# Shaping a nanobody against a lactococcin 972 family bacteriocin

The target, a lactococcin 972 family bacteriocin: MKIKTLVAAAVVGVAALMPSASQAATAATGGFYWSPDGGAQSASLNDPRSGHCYTLRGTHPPFYAMNATDRTARYYSSAGCSGYRGSVAPGMSGNVTRYVKFG

The starting nanobody: QVQLQESGGGLVQPGGSLRLSCAASGSIFRITLMGWYRQTPGNQRELVATIIGRDKTVYADSLKGRFTISRENAENTVYLQMNSLKPEDTAIYYCKYFVLGGGGPFDFYWGQGTQVTVSS

Predicted starting complex, target first:
Amino acid sequence: MKIKTLVAAAVVGVAALMPSASQAATAATGGFYWSPDGGAQSASLNDPRSGHCYTLRGTHPPFYAMNATDRTARYYSSAGCSGYRGSVAPGMSGNVTRYVKFG
Amino acid sequence: QVQLQESGGGLVQPGGSLRLSCAASGSIFRITLMGWYRQTPGNQRELVATIIGRDKTVYADSLKGRFTISRENAENTVYLQMNSLKPEDTAIYYCKYFVLGGGGPFDFYWGQGTQVTVSS
């Protein structure tokens, strides 16, 4: 009853590590703002989590947005943040899709 | 209405330093972000540095730590200290304030720009 060989195989399994692992930093600092309906109201995400896919509320994307956080906002075509479409750097504005991830 | 005035630009030799200032006047709303951007001929404005909220700083990756953004406490003045200046830093430098509550969902104010020229 000797169990020795499993250790080597476990080390090689690291290749799949972190495809969905948490990011090094847990949250961005600041606010991400957008126009949900094209009117005078704004919506916001405050200190958004890095690596989390946000679904922005609003009537008709794309949304005009301002990234007042310290992280790049990446926007995607599909729910769950697949289909990368573009990004808004810290301090910049632009039109974004409904699906946004920071970091 | 908010008016922004840059100062501190000019001609400087390579390796020199300049300090840019941006002061806001007029009715001040909530200022959420203060920043410096620059533009060279034929190119779009690019981020140099921003202060988010009171003291969170963000810099463009390409600046190699030669520039420092700062503000005076409790006022609407932002500075850019530029050290070890290179000819590639020649540009018009603009300050920008991002403000909430100005009548639309959010508002931006840009300064007039100040020329920085680095040449021998």

The site on the target combines strands, bearing Tyr33, Trp34, Tyr64, Met66 and Gly91 to Ser93, with loops that include Thr29, Ala40 to Ser42, Asp47 and Ala68 to Asp70. It offers greasy side chains, exposed backbone and acidic groups. Nothing here has been assayed: every structure and every effect on binding is a model's prediction.

Each variant is compared with the parent, the best design so far. Replacements are always in the nanobody, which is numbered sequentially rather than by an antibody scheme.

## Phe98Asn and Gly104Lys

Can we change phenylalanine 98 to asparagine and glycine 104 to lysine, both in CDR3, without losing binding? Yes, predicted binding holds steady, and the parent stays.

Phe98 rests on target Tyr33, Met66 and Ala68. Asparagine keeps only Met66 but hydrogen-bonds to the target's Gly91 backbone, perhaps offsetting the lost packing. Position 104 only grazes target Ala40 either way.

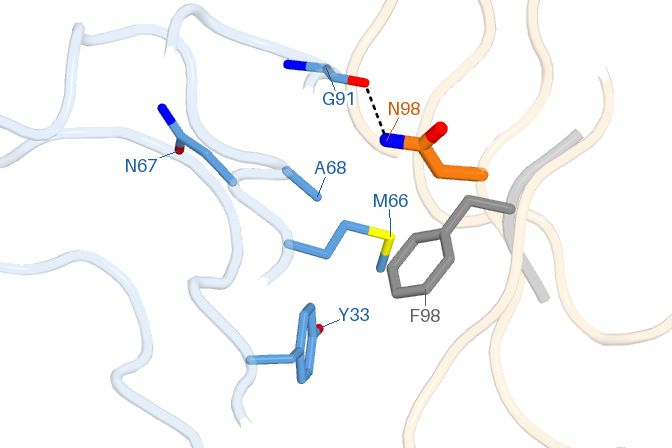
Phenylalanine 98 to asparagine near target Tyr33, Met66 and Gly91, with the old side chain gray, the new orange and the target blue. Only one of the repeated predictions is pictured each time, with dashes for its possible hydrogen bonds; a bond that most other predictions lack is treated as absent in the text.

## Pro105Tyr and Phe106Ile

How do proline 105 to tyrosine and phenylalanine 106 to isoleucine alter the interaction? The model expects it to be greatly diminished.

In the parent, these CDR3 residues cover a broad patch: Pro105 meets target Ala40 and Ser42, while Phe106 touches Tyr33, Trp34, Tyr64, Ala65 and Met66. The variant cannot be placed reliably, so its contacts are unknown.

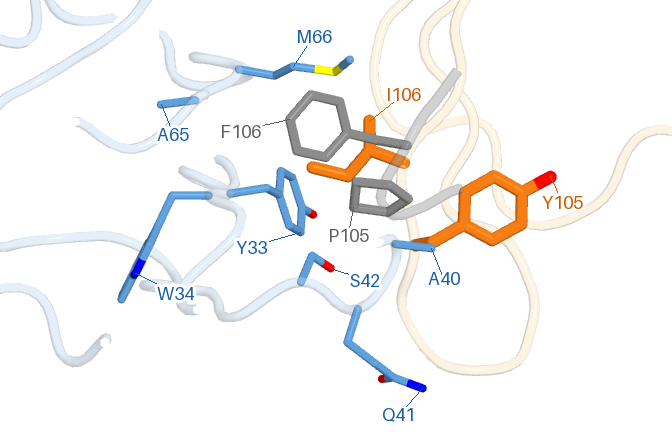
Replacements Pro105Tyr and Phe106Ile beside target Tyr33, Trp34, Ala40 and Ser42.

## Gly104Trp and Phe106Ile

Which binds more strongly, the parent or a variant taking glycine 104 to tryptophan and phenylalanine 106 to isoleucine? The parent is predicted to.

Tryptophan leans on target Ala40, but the nanobody shifts and its Pro105 loses that same contact. Ile106 retains only target Tyr64. A branched side chain may cover this patch less well than a flat ring, though the bulky tryptophan could also contribute.

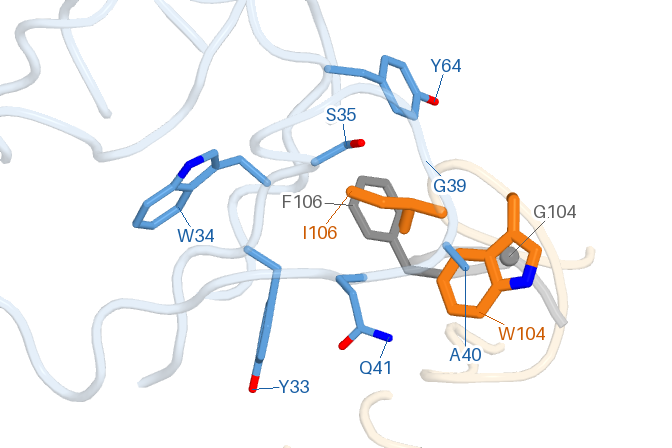
Replacements Gly104Trp and Phe106Ile near target Tyr33, Ala40 and Tyr64.

## Asp107Ala and Phe108Glu

What is the verdict on aspartate 107 to alanine with phenylalanine 108 to glutamate? Beneficial, by prediction, and this variant becomes the parent.

Late in CDR3, Phe108 lies against target Tyr64, Met66 and Ser93. Glutamate instead hydrogen-bonds to Tyr64 and Ser93, whose hydroxyls are natural partners for a carboxylate. Asp107 has no lasting contact and alanine only brushes target Met66, but removing that charge may also matter.

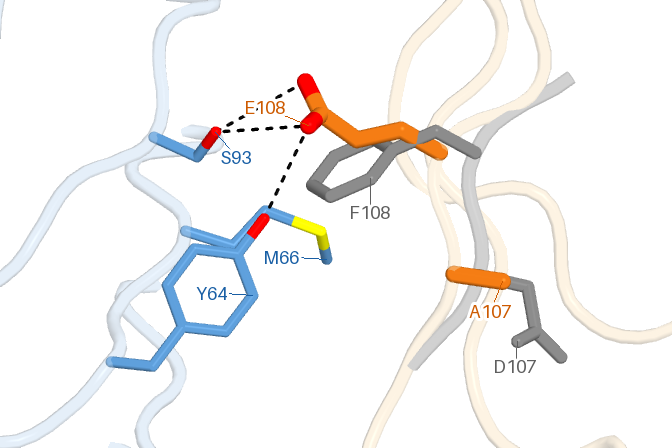
Replacements Asp107Ala and Phe108Glu beside target Tyr64, Met66 and Ser93.

## Lys56Gln and Glu108Gln

Is it safe to change lysine 56 to glutamine and glutamate 108 to glutamine? No, binding is expected to drop.

In CDR2, Lys56 forms a salt bridge with target Asp70, which glutamine reduces to a hydrogen bond. Gln108 loses the bonds to target Tyr64 and Ser93. Neutral amides seem poor substitutes for at least one of these charges.

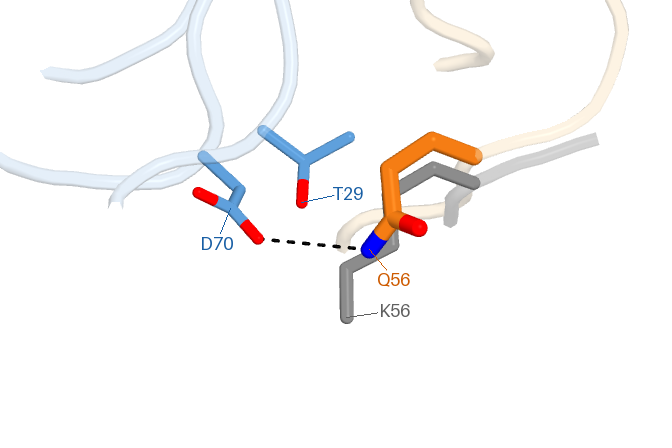
Lysine 56 to glutamine beside target Thr29 and Asp70.

## Phe98Leu, Leu100Tyr and Phe106Tyr

What happens in CDR3 when we take phenylalanine 98 to leucine, leucine 100 to tyrosine and phenylalanine 106 to tyrosine? The computed interaction weakens sharply.

Leu98 reaches target Tyr33 but gives up Ala68, Gly91 and Met92. Tyr100 keeps target Tyr33 and adds Ser44, while Tyr106 loses Trp34, Tyr64 and Ala65. The nanobody's Glu108 also loses both hydrogen bonds. The extra hydroxyl at 106 may fit badly, but it is not tested alone.

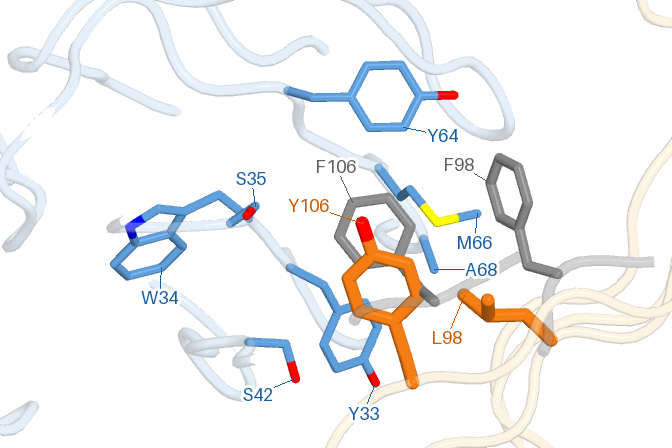
Replacements Phe98Leu and Phe106Tyr among target Tyr33, Trp34, Tyr64 and Met66.

## Val58Phe, Leu100Ile and Ala107Gln

How does a variant with valine 58 to phenylalanine, leucine 100 to isoleucine and alanine 107 to glutamine rank? Below the parent in predicted binding.

Position 58 still touches target Asp70, position 100 still touches target Tyr33, and Gln107 finds no stable partner. However, the nanobody's Ile52 and Lys56 stop packing against Asp70, suggesting that the larger ring disturbs its CDR2 neighbours.

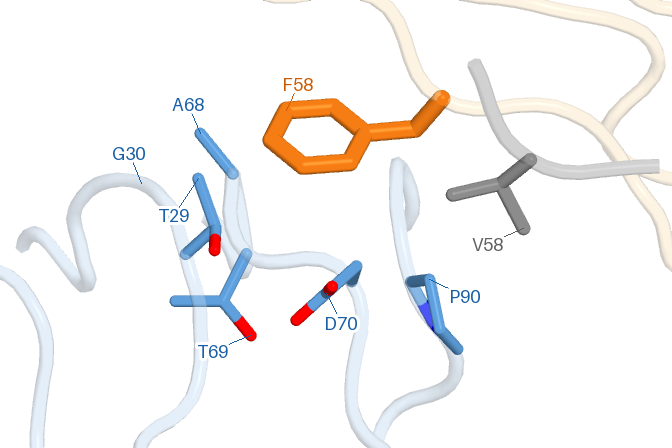
Valine 58 to phenylalanine near target Asp70 and Pro90.

## Leu33His and Phe106Tyr

And the verdict on leucine 33 to histidine with phenylalanine 106 to tyrosine? Severely detrimental, according to the model.

The parent's Leu33, in CDR1, sits against target Ala68 and Gly91, and Phe106 fills the aromatic patch. Both replacements bring polar atoms into close packing, a plausible cost, though no trustworthy structure of the variant emerges to show it.

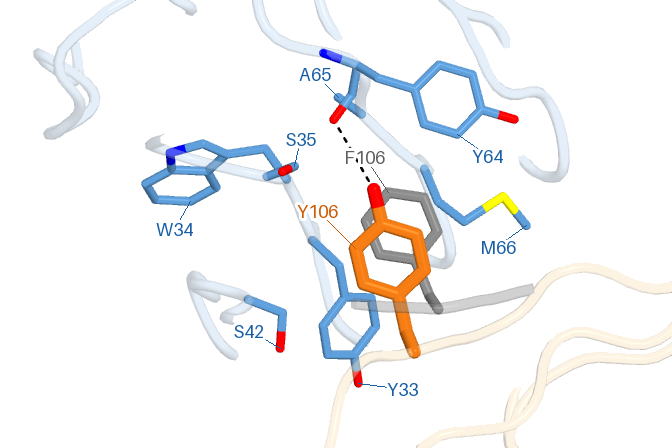
Phenylalanine 106 to tyrosine beside target Tyr33, Trp34 and Tyr64.

## Leu100Arg, Phe106Trp and Glu108Val

Could we take leucine 100 to arginine, phenylalanine 106 to tryptophan and glutamate 108 to valine without penalty? No, the prediction is weaker binding.

Arginine adds a hydrogen bond to target Tyr33. Tryptophan, despite its size, keeps only target Tyr64 and Met66, and the adjoining Pro105 comes away. Valine cannot make glutamate's hydrogen bonds. One new bond apparently fails to repay these losses.

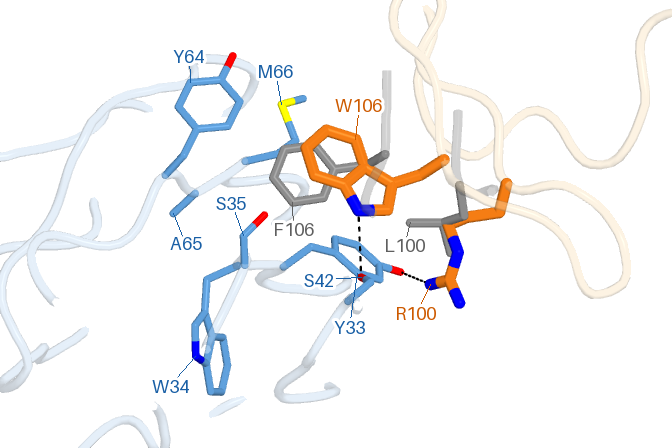
Replacements Leu100Arg and Phe106Trp near target Tyr33, Tyr64 and Met66.

## Leu33Tyr and Leu100Ala

What do leucine 33 to tyrosine and leucine 100 to alanine do to the interaction? They are predicted to diminish it.

Position 33 still meets target Ala68 and Gly91, and position 100 still meets target Tyr33. With the partners unchanged, the contacts do not explain the decline.

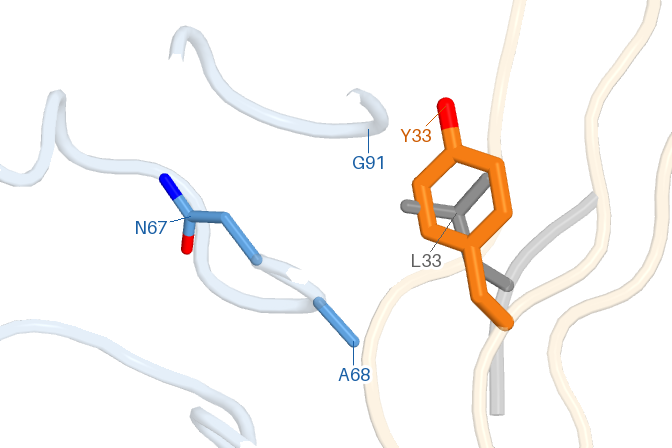
Leucine 33 to tyrosine beside target Ala68 and Gly91.

## Leu33Met, Lys96Arg and Phe106Leu

Which comes out ahead, the parent or leucine 33 to methionine with lysine 96 to arginine and phenylalanine 106 to leucine? The model favors the parent.

At the base of CDR3, arginine keeps lysine's bond to the target's Gly91 backbone and adds one to Ser93. Leu106 preserves most of the ring's partners. But Met33 loses target Ala68, and the nanobody's Pro105 loses target Ser42, so poorer packing may outweigh the added bond.

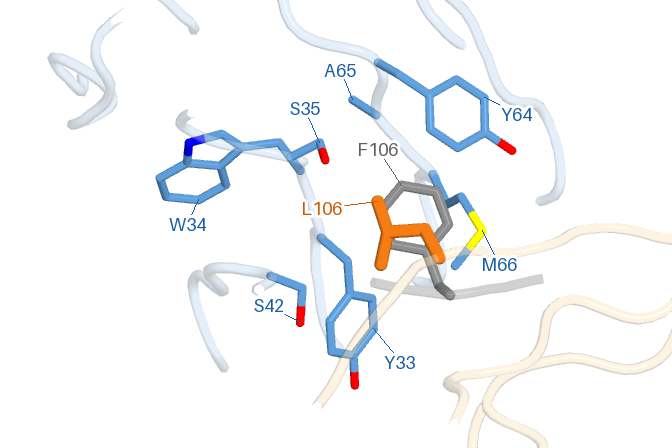
Phenylalanine 106 to leucine among target Tyr33, Trp34, Ser42 and Met66.

## Ile52Asn and Arg54Lys

How should we judge isoleucine 52 to asparagine with arginine 54 to lysine? The predicted effect is beneficial, and both pass into the new parent.

Ile52 packs against target Ala68, Thr69 and Asp70, whereas asparagine hydrogen-bonds to the backbone of Thr29 and Ala68. Arg54 has no persistent partner, but lysine touches target Thr29 and forms a salt bridge with Asp47. Polar pairing appears to suit CDR2, even as the nanobody's Glu108 loses its bond to target Tyr64.

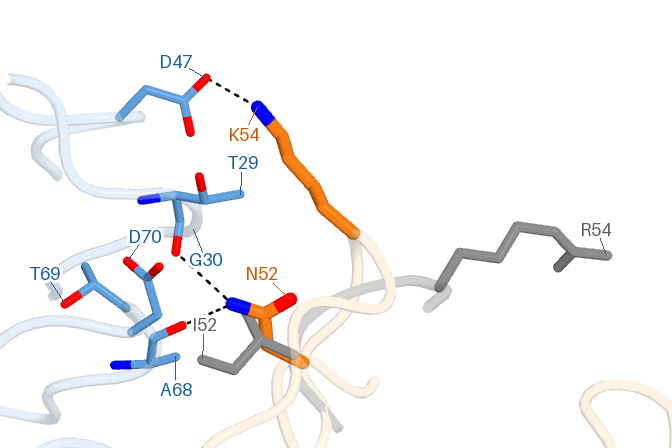
Replacements Ile52Asn and Arg54Lys near target Thr29, Asp47 and Ala68.

## Phe98Met, Gly101Phe and Gly102Pro

Can we risk phenylalanine 98 to methionine, glycine 101 to phenylalanine and glycine 102 to proline? Yes, binding is expected to improve, and this variant takes over as parent.

Flexible methionine keeps the ring's contacts with target Met66, Gly91 and Met92 and adds Ala68. Positions 101 and 102 have no steady partner before or after, though replacing two glycines may stiffen CDR3. The nanobody also gains hydrogen bonds from Thr32 to target Tyr33 and from its Gly104 backbone to target Ser42. No single replacement can claim the gain.

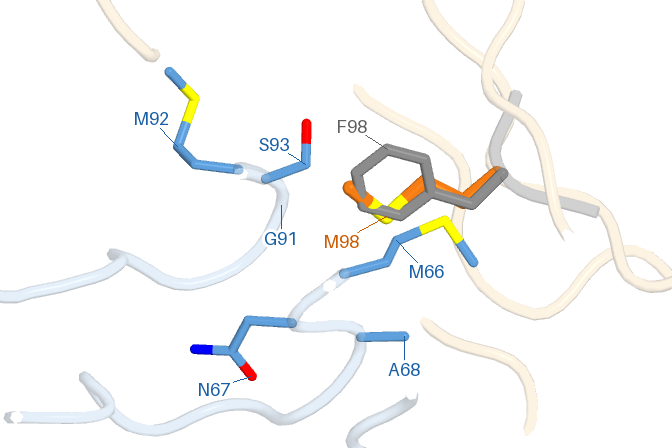
Phenylalanine 98 to methionine among target Met66, Ala68, Gly91 and Met92.

## Asn52Ile, Met98Phe and Phe106His

How does the interaction respond to asparagine 52 to isoleucine, methionine 98 to phenylalanine and phenylalanine 106 to histidine? It weakens in the model.

The nanobody shifts. Ile52 trades two hydrogen bonds for packing, and Phe98 leaves target Ala68, Gly91 and Met92. His106 packs only on target Tyr33, though its backbone bonds to Gln41. Two reversions accompany the histidine, so the cause stays uncertain.

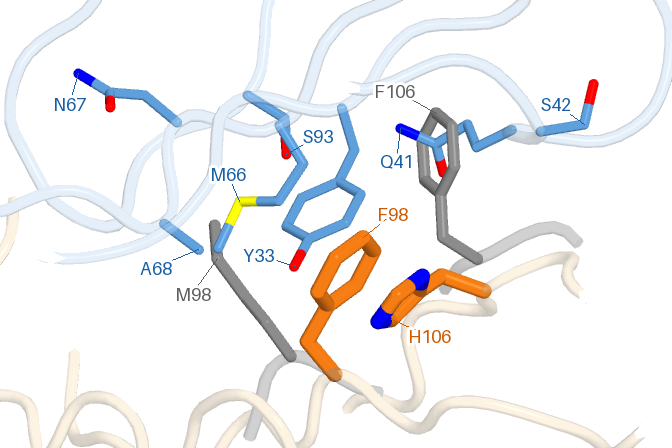
Replacements Met98Phe and Phe106His near target Tyr33, Gln41 and Met66.

## Pro105Tyr and Ala107Val

Where does proline 105 to tyrosine with alanine 107 to valine stand against the parent? The parent is predicted to bind more strongly.

Proline only skims target Ala40, while tyrosine packs there and hydrogen-bonds to Gln41. Valine, like alanine, hardly reaches target Met66. Yet the nanobody's Thr32 loses its bond to target Tyr33 and its contact with Ala68. A local gain may come at another loop's expense.

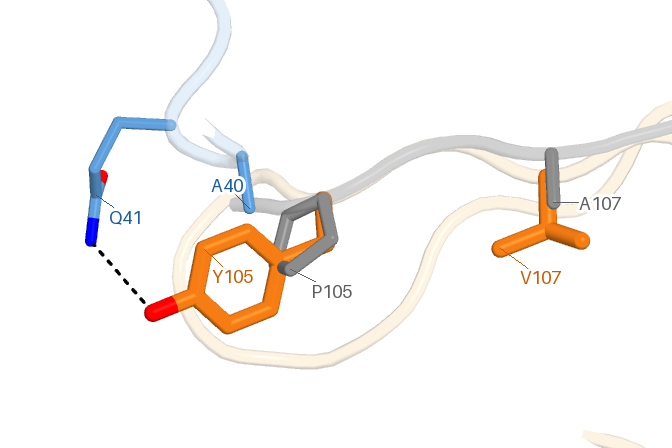
Replacements Pro105Tyr and Ala107Val, shown with target Ala40 and Gln41.

## Leu33Glu and Lys96Asp

What verdict do leucine 33 to glutamate and lysine 96 to aspartate receive? Strongly detrimental, by prediction.

The model finds no dependable arrangement for this variant. In the parent, both residues meet target Gly91, Leu33 by packing and Lys96 by a hydrogen bond to its backbone. Aspartate cannot donate that bond, and burying two carboxylates here would probably be costly.

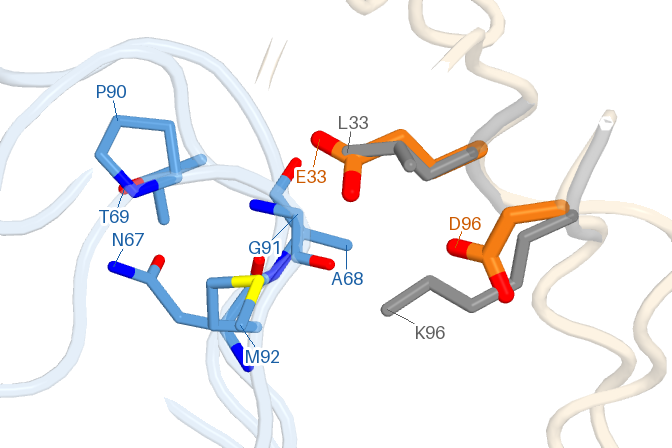
Replacements Leu33Glu and Lys96Asp laid onto the parent's pose, near target Ala68 and Gly91.

## Thr50Asn, Val58Thr and Phe106Val

Can we take threonine 50 to asparagine, valine 58 to threonine and phenylalanine 106 to valine and keep binding? Yes, it is predicted to stay about level, and the parent is retained.

In CDR2, Asn50 turns a glancing contact into a hydrogen bond with the target's Pro90 backbone, while Thr58 keeps Pro90 but loses Asp70. Val106 holds only target Tyr33 and Met66, adding a backbone bond to Gln41. The new bonds may compensate for the missing ring.

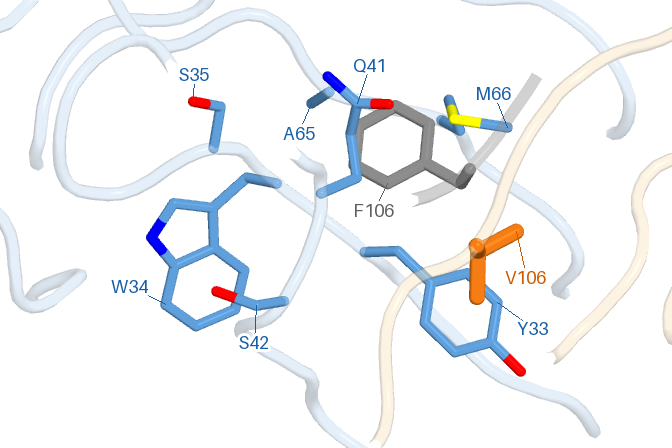
Phenylalanine 106 to valine near target Tyr33, Gln41 and Met66.

## The resulting nanobody

The best design carries Asn52, Lys54, Met98, Phe101, Pro102, Ala107 and Glu108. Its interface is modelled with confidence, and its predicted binding is far better than the starting nanobody's.

Its sequence: QVQLQESGGGLVQPGGSLRLSCAASGSIFRITLMGWYRQTPGNQRELVATINGKDKTVYADSLKGRFTISRENAENTVYLQMNSLKPEDTAIYYCKYMVLFPGGPFAEYWGQGTQVTVSS

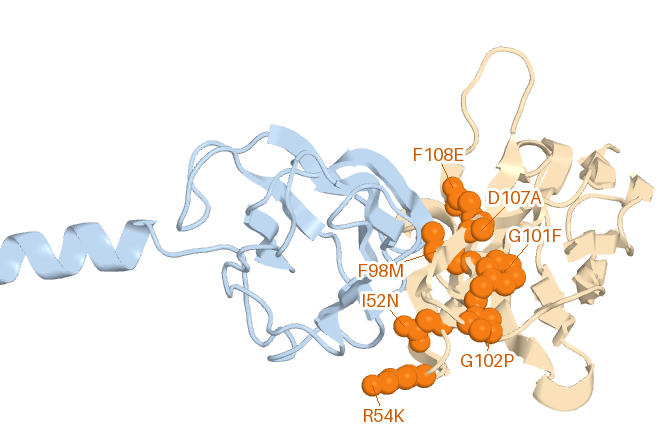
The whole final complex, with the target pale blue, the nanobody pale orange and side chains that differ from the start as orange spheres.

## What the target asks of a binder

The predictions favor a hydrophobic centre: Leu33 against target Ala68 and Gly91, Met98 against target Met66 and Met92, Leu100 on target Tyr33, and Phe106 across the aromatic patch. No variant replacing Phe106 beats its parent, although one with valine draws level.

Around that centre, they favor polar groups with definite partners. Tyr37 and Lys96 bond to the target's Gly91 backbone, Thr32 to target Tyr33, Asn52 to target loop backbone, and Glu108 to target Ser93. Lysines at 54 and 56 face target Asp47 and Asp70, and the backbone of Gly103 and Gly104 meets target Gln41 and Ser42.

They disfavor acids at 33 and 96 together, tyrosine at 105 or 106, a bulky ring at 58, and neutralizing 56 and 108 together. Since every variant combines replacements, these preferences are inferred from combinations, and a new contact is best judged alongside whatever is lost elsewhere.